The target is TusB from Alteromonas, a subunit of a sulfurtransferase complex. The site spans several helices, an exposed strand edge and the neighbouring loops.

Target: MLILITHPHLSSADKSLLSATIKQSTFVAVVCIGDGVYAPMLNHALFEALLTSTTGNIELCALKDDMATRGANSVQGIKPISNQDFAVLSSAHQQWVTL

Starting antibody Fv: VH: EVKLDETGGGLVQPGRPMKLSCVASGFNFDAYLQNWVRQSPEKGLEWVAQIENFLLDYETYYSDSVKGRFTISRDDSKSSVYLQMNNLRAEDMGIYYCTSISYPDHYWGQGTLVTVSA VL: DVVMTQTPLSLPVSLGDQASISCRSSQSSQARFNGPDIHWYLQKPGQSPKLLIYKASNRASGVPDRFSGSGSGTDFTLKISRVEAEDLGVYFCSQWYNHRQTFGGGTKLEIK

This is the structural model for those sequences.
């Protein structure tokens, strides 16, 4: 399962959908793109919880080009990835959700 | 100083219930995911159950060997995690560790012994 | 179901030797850009397990640099460059997969 985070702020409905998707999936890749690259800092407690969840079933990434153009700082545990890495990751998952 | 204190172990007859408790201090318990892991000479270390924090809706997961018989719960106001064990079997015997995880941290208690004997 | 196969079962060493412990998982990590969810623990006699290495290669807080982890896919190795007396005990590898943790059978590091 691929989850794209495109907005800096997550609603309570977004957080509930995220939690439910993680529960029902064997593996989830979460990628922050566009303005979503701000989300890890603006939702620090949630992203810290995601990092400490079942570490065998979740991966947290952000597009490094989107971070650079916005001046968004890297966050520990959130892997900056290239557009090529994102293409590989998106092709590996048949289902995706955009938040 | 980080501390995890398990209590509630002891001798129990097969088919009977037992409840384990664990009280945490010295860290932000609410943010950590909570687990029970058991250890026996026959099986070594065996993960038993996990409960997520409040941000992930306190979701629970169980090993297949205990699913349907054991229930994990937590009370963040008391920095505590519990394991309700029903219909205990001989293969459930061992030392039960309460653990709290947020890598790079993985805290373990001293363990409490569960003995299942007729 | 994940199976973790750990070798050797017993590893006798002299102090100052290099030690190497292998762990094989029946299940490869699904993470592509984060490290594999393979973790190493040491249990000293009469003590609870303690985390040494997380995500295959990262040392936990306070772990000396003589400990190193490596590996990919299904094959992982823990190395101790110069064994000290405080390193003796039982080493376990583990993997998180599909919300479940599985441990290896353990390797006892002991003096010759």
């Amino acid at each position: 399962m691929l989850i794209l985070i495109t907005h800096p702020h997550l609603s309570s409905a977004d957080k509930s959908l995220l939690s439910a998707t993680i529960k029902q999936s064997t593996f989830v890749a979460v990628v922050c793109i566009g303005d979503g690259v701000y989300a890890p800092m603006l939702n620090h407690a949630l992203f810290e919880a995601l990092l400490t969840s079942t570490t065998g079933n979740i991966e947290l990434c952000a597009l490094k080009d989107d971070m650079a153009t916005r001046g968004a700082n890297s966050v520990q545990g959130i892997k900056p990835i290239s557009n090529q890495d994102f293409a590989v990751l998106s092709s590996a998952h048949q289902q995706w959700v955009t938040l | 100083e980080v501390k995890l204190d398990e209590t509630g172990g002891g001798l129990v007859q097969p088919g009977r219930p037992m409840k384990l408790s664990c009280v945490a201090s010295g860290f932000n318990f609410d943010a950590y995911l909570q687990n029970w892991v058991r250890q026996s000479p026959e099986k070594g270390l065996e993960w038993v159950a996990q409960i997520e924090n409040f941000l992930l809706d306190y979701e629970t997961y169980y090993s297949d060997s205990v699913k349907g018989r054991f229930t994990i719960s937590r009370d963040d106001s008391k920095s505590s995690v519990y394991l309700q064990m029903n219909n205990l079997r001989a293969e459930d015997m061992g030392i039960y560790y309460c653990t709290s995880i947020s890598y790079p941290d993985h805290y373990w208690g001293q363990g409490t012994l569960v003995t299942v004997s007729a | 179901d994940v199976v973790m196969t750990q070798t050797p079962l017993s590893l006798p060493v002299s102090l100052g030797d290099q030690a190497s412990i292998s762990c094989r998982s029946s299940q490869s990590s699904q993470a592509r850009f984060n490290g594999p969810d393979i973790h190493w623990y040491l249990q000293k006699p009469g003590q609870s397990p303690k985390l040494l290495i997380y995500k295959a290669s990262n040392r936990a807080s306070g772990v000396p640099d003589r400990f190193s982890g490596s590996g990919s896919g299904t094959d992982f190795t823990l190395k101790i460059s110069r064994v000290e007396a405080e390193d003796l005990g039982v080493y376990f590898c583990s993997q998180w997969y599909n919300h479940r943790q599985t441990f290896g059978g353990g390797t006892k590091l002991e003096i010759k």

All structures and binding effects here come from computer prediction, not experiment. Numbering is sequential along each chain, and residues without a chain label are the target's.

## Round 1

For binding, heavy-chain L55V + light-chain N34A is predicted to be inconsequential. Valine in CDR-H2 keeps Leu46 and Ala49 covered and adds Ala45. Alanine in CDR-L1 drops a hydrogen bond to the Leu60 backbone. The starting Fv remains the working design.

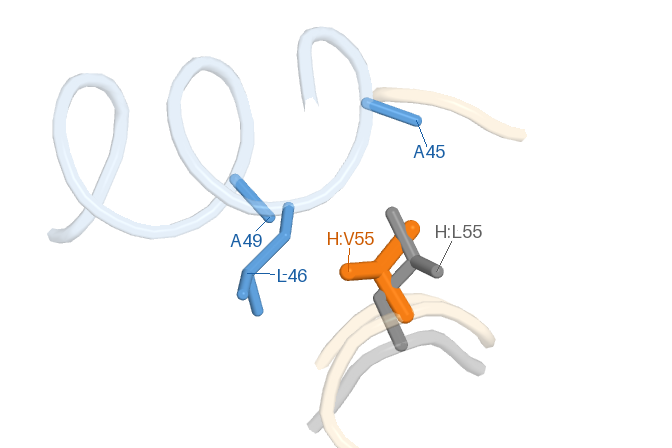
Heavy-chain L55V beside Ala45, Leu46 and Ala49, with the old side chain gray, the new orange and target residues blue. The close-ups each come from a single predicted structure, whose polar contacts are dashed; the text counts only contacts that most of the models share.

## Round 2

As I read the prediction, heavy-chain L56I + light-chain F33M is a non-event. Isoleucine reaches Ile22, while methionine covers the same Cys61, Ile81 and Leu89 patch as phenylalanine, suggesting that another sizeable hydrophobe will do.

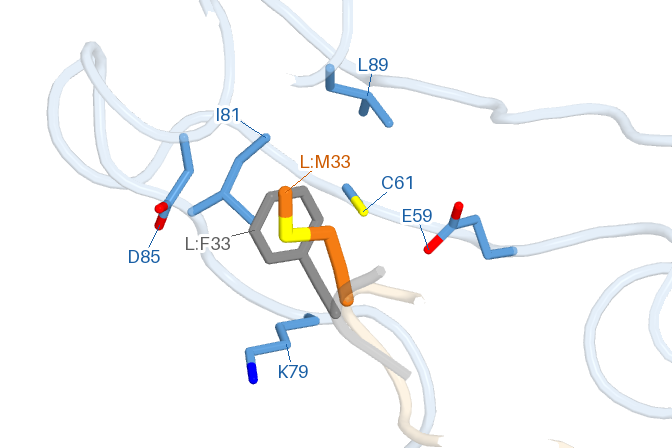
Light-chain F33M near Cys61, Ile81 and Leu89.

## Round 3

What heavy-chain L55S + Y103F does to modelled binding is essentially nothing. The smaller serine gives up Ala49, while phenylalanine in CDR-H3 picks up Thr52, so the two may cancel.

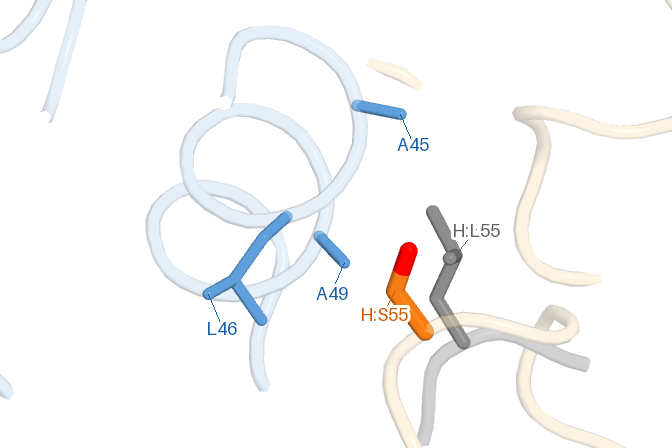
Heavy-chain L55S beside Ala45, Leu46 and Ala49.

## Round 4

The predicted effect on affinity of heavy-chain Q50E + light-chain F33P + N34Y is detrimental. Glutamate stays peripheral and tyrosine adds hydrogen bonds, but light-chain positions 32 to 34 all lose their backbone bonds to Glu59. Proline, lacking a backbone NH, is a plausible culprit.

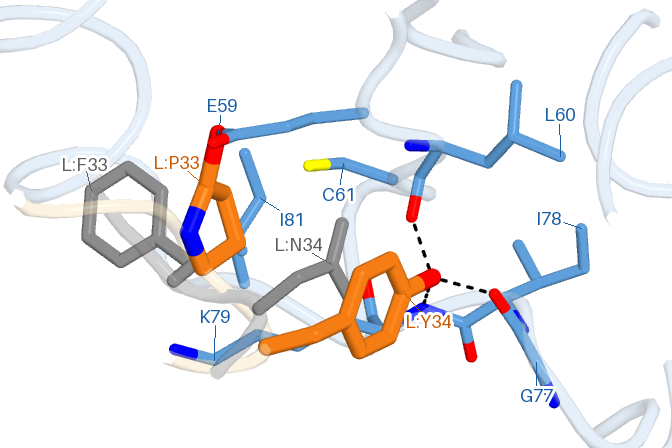
Light-chain F33P + N34Y around Glu59, Leu60 and Lys79.

## Round 5

With heavy-chain L33F + L55E + light-chain N34Q, binding is expected to be far better. Phenylalanine in CDR-H1 spans Ala49 and Thr52, where leucine reaches only Thr52, and glutamate adds Ala45. Glutamine, one carbon longer than asparagine, bonds to the backbone of Gly77 as well as Leu60. Any of them could contribute, and all three enter the working design.

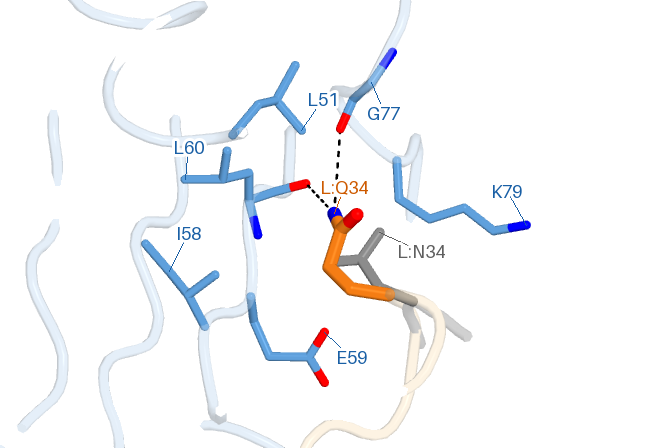
Light-chain N34Q near Glu59, Leu60 and Gly77.

## Round 6

Heavy-chain F33L + Y103N + light-chain N98I is predicted to harm binding. Leucine surrenders Ala49, asparagine only grazes Thr52 where tyrosine rests on it, and light-chain position 98 loses its backbone pairing with Thr55.

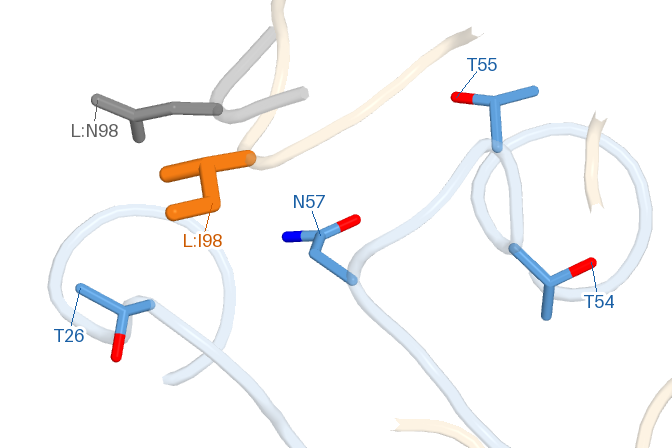
Light-chain N98I beside Thr26 and Thr55.

## Round 7

I read heavy-chain F33W + light-chain R32F as a predicted loss. Phenylalanine gains Leu89 and Ala92, but tryptophan trades Ala49 and Thr52 for Ser53. The larger ring may suit this helix end less well.

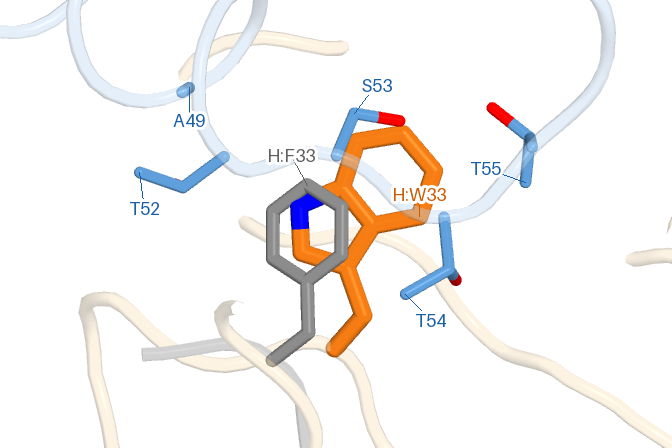
Heavy-chain F33W near Ala49, Thr52 and Ser53.

## Round 8

Relative to the working design, heavy-chain S102T + light-chain Y97P reduces computed binding. Neither position makes much contact before or after, yet the pose shifts and hydrogen bonds to Thr54 and Asn57 disappear. Proline may be reshaping CDR-L3.

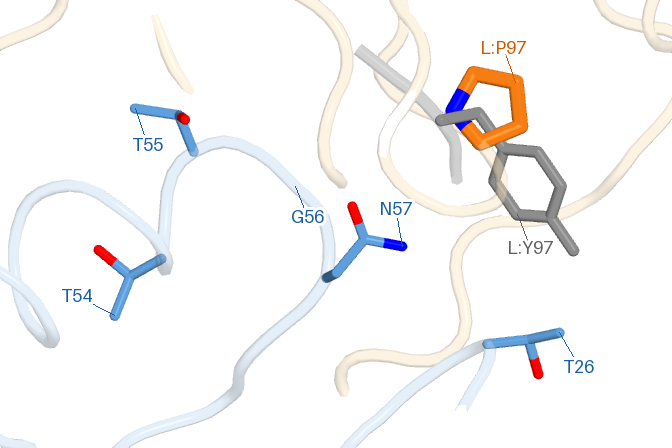
Light-chain Y97P beside the Thr54 to Asn57 loop.

## Round 9

The modelled effect of heavy-chain N28D + light-chain A31L + Y97L on affinity is beneficial. Light-chain Leu31 lies along Asn57, Ile58 and Glu59, where alanine meets only Glu59. The other two positions make little or no contact, so this added packing is the likeliest explanation. All three swaps carry forward.

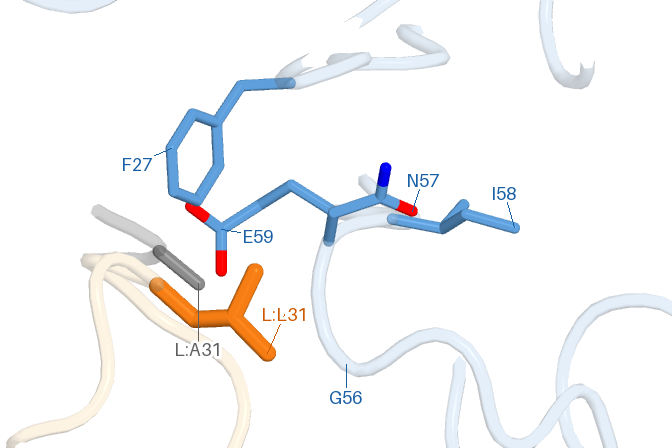
Light-chain A31L near Asn57, Ile58 and Glu59.

## Round 10

If heavy-chain P104K + light-chain H99N is made, binding is predicted to be better. Asparagine keeps histidine's backbone pairing with Thr54 and adds another hydrogen bond to it, plausibly a good match for this polar loop. Lysine, like proline, merely brushes Gln76. Both join the working design.

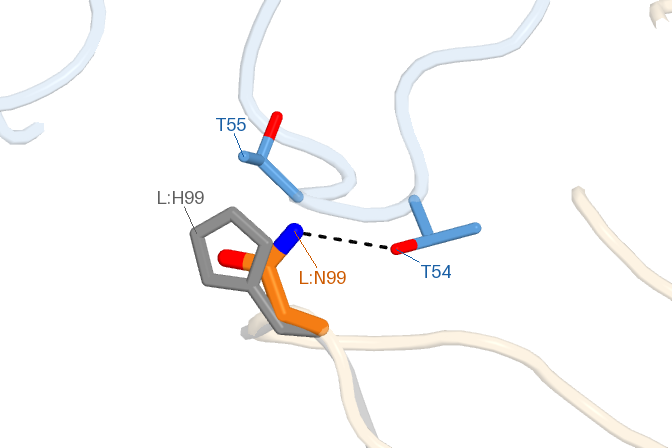
Light-chain H99N beside Thr54 and Thr55.

## Round 11

For binding, heavy-chain F33W + light-chain L31Y + R32T is computed to be harmful. Tryptophan keeps phenylalanine's partners this time, though heavy-chain Ile101 leaves Thr52. Tyrosine gains bonds to the target backbone but loses Phe27, and threonine gives up Val88.

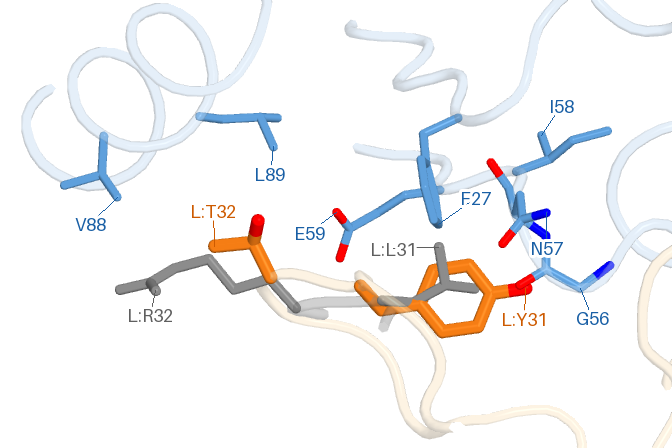
Light-chain L31Y + R32T near Phe27, Glu59 and Val88.

## Round 12

The way I see it, light-chain F33R + W96T + L97Y is a large predicted loss. Arginine forms a salt bridge with Glu59 but abandons Cys61, Ile81 and Leu89, and the charge pair probably cannot repay that lost burial. Threonine still touches Thr54, and tyrosine finds no lasting partner.

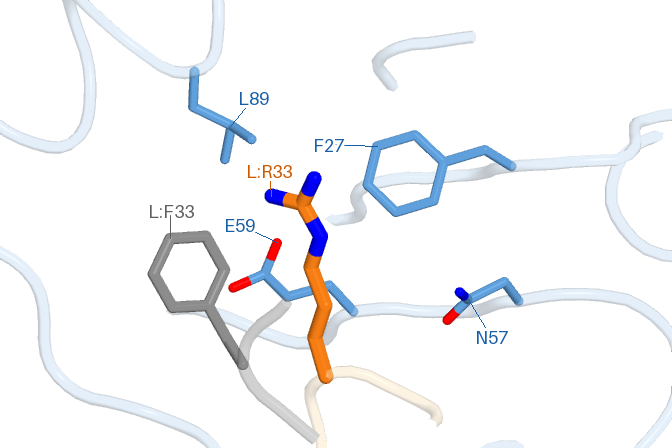
Light-chain F33R near Glu59 and Leu89, with the old binder overlaid on the new pose.

## Round 13

What heavy-chain F33Y + L56W does to predicted binding is reduce it sharply. Tyrosine exchanges Ala49 for Thr54, while tryptophan spreads onto Ser19, Ile22 and Leu50. Heavy-chain Asp57 loses Ser19 and heavy-chain Ile101 loses Thr52, so the added bulk may displace its neighbours.

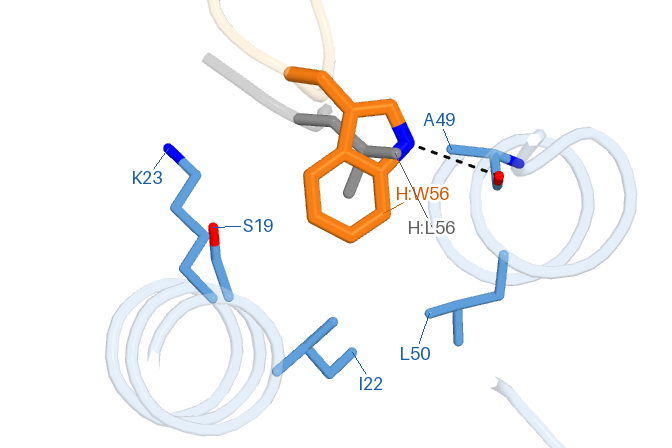
Heavy-chain L56W among Ser19, Ile22, Ala49 and Leu50.

## Round 14

The expected effect on affinity of heavy-chain L56Y + light-chain L31P + Y54L is detrimental. The new tyrosine bonds to the Ala49 backbone, but proline uncovers Gly56 through Ile58, and the framework leucine has no hydroxyl to bond with Gln76.

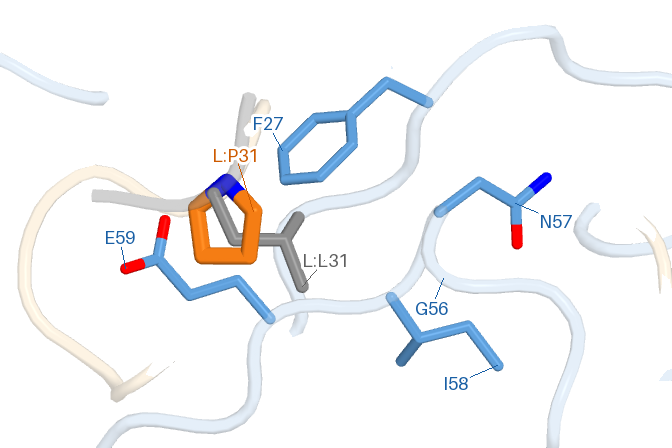
Light-chain L31P beside Phe27 and Gly56 through Glu59.

## Round 15

With heavy-chain F33T + light-chain L31R + R32K, binding is expected to be poorer. Threonine and arginine replace broad nonpolar contacts with hydrogen bonds, to Thr52 and the target backbone respectively, and lysine misses Val88. Packing seems to be worth more here.

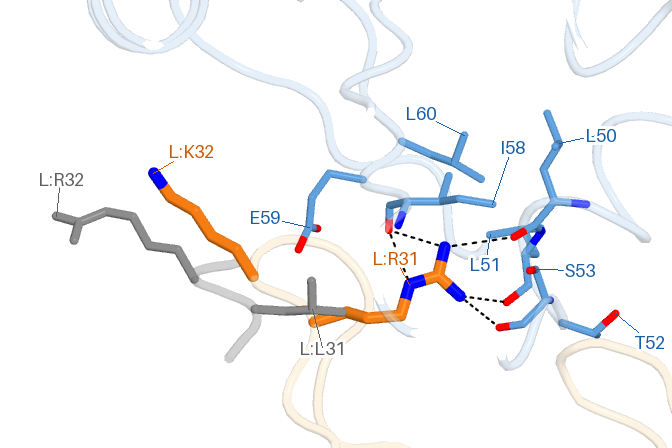
Light-chain L31R + R32K near Leu50, Ser53 and Glu59, with the old binder overlaid on the new pose.

## Round 16

Heavy-chain F33L + light-chain R32F + F33Y is predicted to hurt binding. The light-chain rings add contact with Ala92 and a hydrogen bond to Asp85. Leucine, however, lets go of Ala49 and Ser53, which may outweigh those gains.

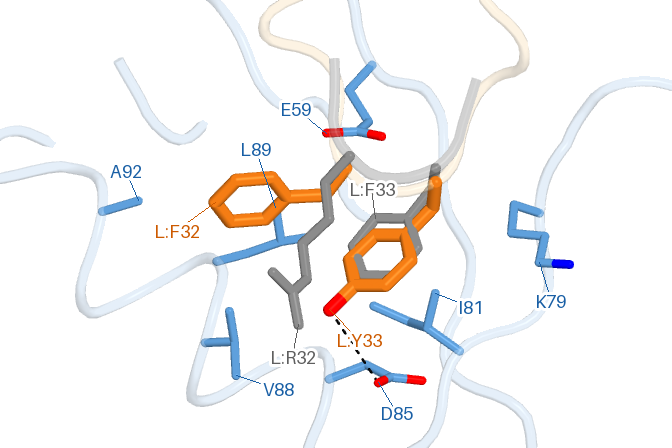
Light-chain R32F + F33Y near Asp85, Leu89 and Ala92.

## Round 17

I read heavy-chain F33A + Q50K + S102R as a major loss in modelled binding. Alanine strips away the ring's contacts with Ala49, Thr52 and Ser53 almost entirely, and lysine forfeits the hydrogen bond to Thr54. Arginine's new salt bridge with Glu48 apparently cannot compensate.

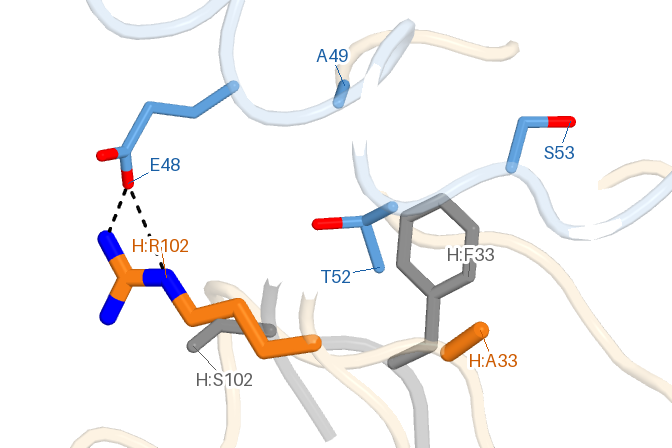
Heavy-chain F33A + S102R beside Glu48, Ala49 and Thr52.

## Round 18

Against the working design, light-chain F33Y + W96Y + N98L leaves predicted binding essentially unchanged. Light-chain Tyr33 keeps phenylalanine's contacts and bonds to Asp85, while light-chain Tyr96 still meets Thr54. Leucine preserves the backbone pairing with Thr55. These swaps are not kept.

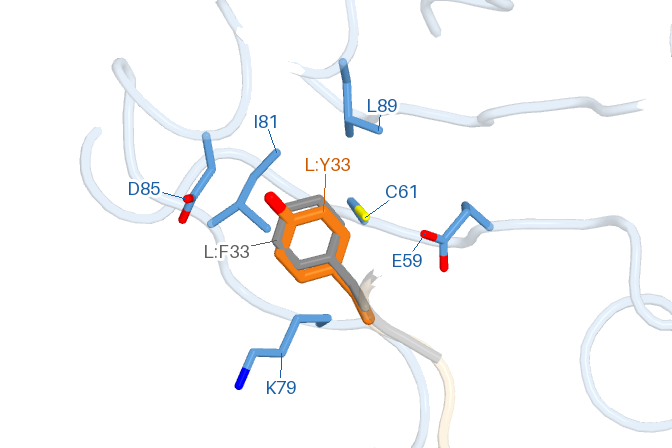
Light-chain F33Y near Cys61, Ile81, Asp85 and Leu89.

## What the target wants

The best design comes from round 10 and is predicted to bind far better than the start, with a confidently modelled interface. It carries heavy-chain N28D + L33F + L55E + P104K and light-chain A31L + N34Q + Y97L + H99N.

Final design: VH: EVKLDETGGGLVQPGRPMKLSCVASGFDFDAYFQNWVRQSPEKGLEWVAQIENFELDYETYYSDSVKGRFTISRDDSKSSVYLQMNNLRAEDMGIYYCTSISYKDHYWGQGTLVTVSA VL: DVVMTQTPLSLPVSLGDQASISCRSSQSSQLRFQGPDIHWYLQKPGQSPKLLIYKASNRASGVPDRFSGSGSGTDFTLKISRVEAEDLGVYFCSQWLNNRQTFGGGTKLEIK

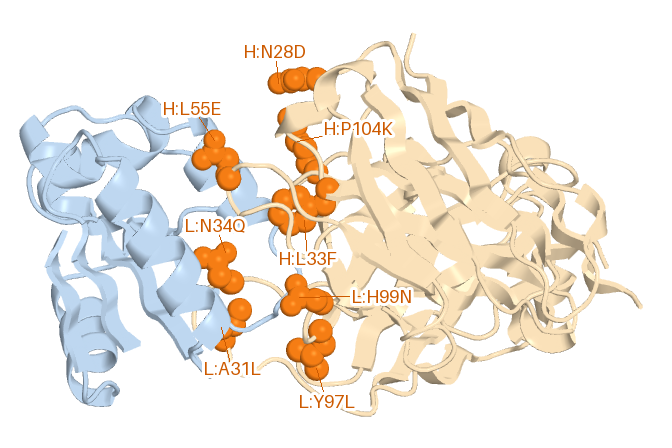
The final complex, with the target pale blue, the binder pale orange and changed side chains as orange spheres.

The predictions favor phenylalanine at heavy-chain 33, over Ala49, Thr52 and Ser53. Every variant replacing it fares worse and loses the contact between heavy-chain Ile101 and Thr52, although each includes other swaps. Heavy-chain 55 looks more forgiving.

Along the strand edge, they favor leucine at light-chain 31, glutamine at light-chain 34 and intact CDR-L1 backbone bonds to Glu59. Light-chain 33 suits a large, mostly nonpolar side chain (phenylalanine, methionine or tyrosine) against Cys61, Ile81 and Leu89. Thr54 and Thr55 suit backbone pairing with CDR-L3, plus neutral amides such as heavy-chain Gln50 and light-chain Asn99.

The same predictions argue against proline at light-chain 31, 33 or 97, bulky aromatics at heavy-chain 56, and giving up hydrophobic packing for salt bridges or extra hydrogen bonds.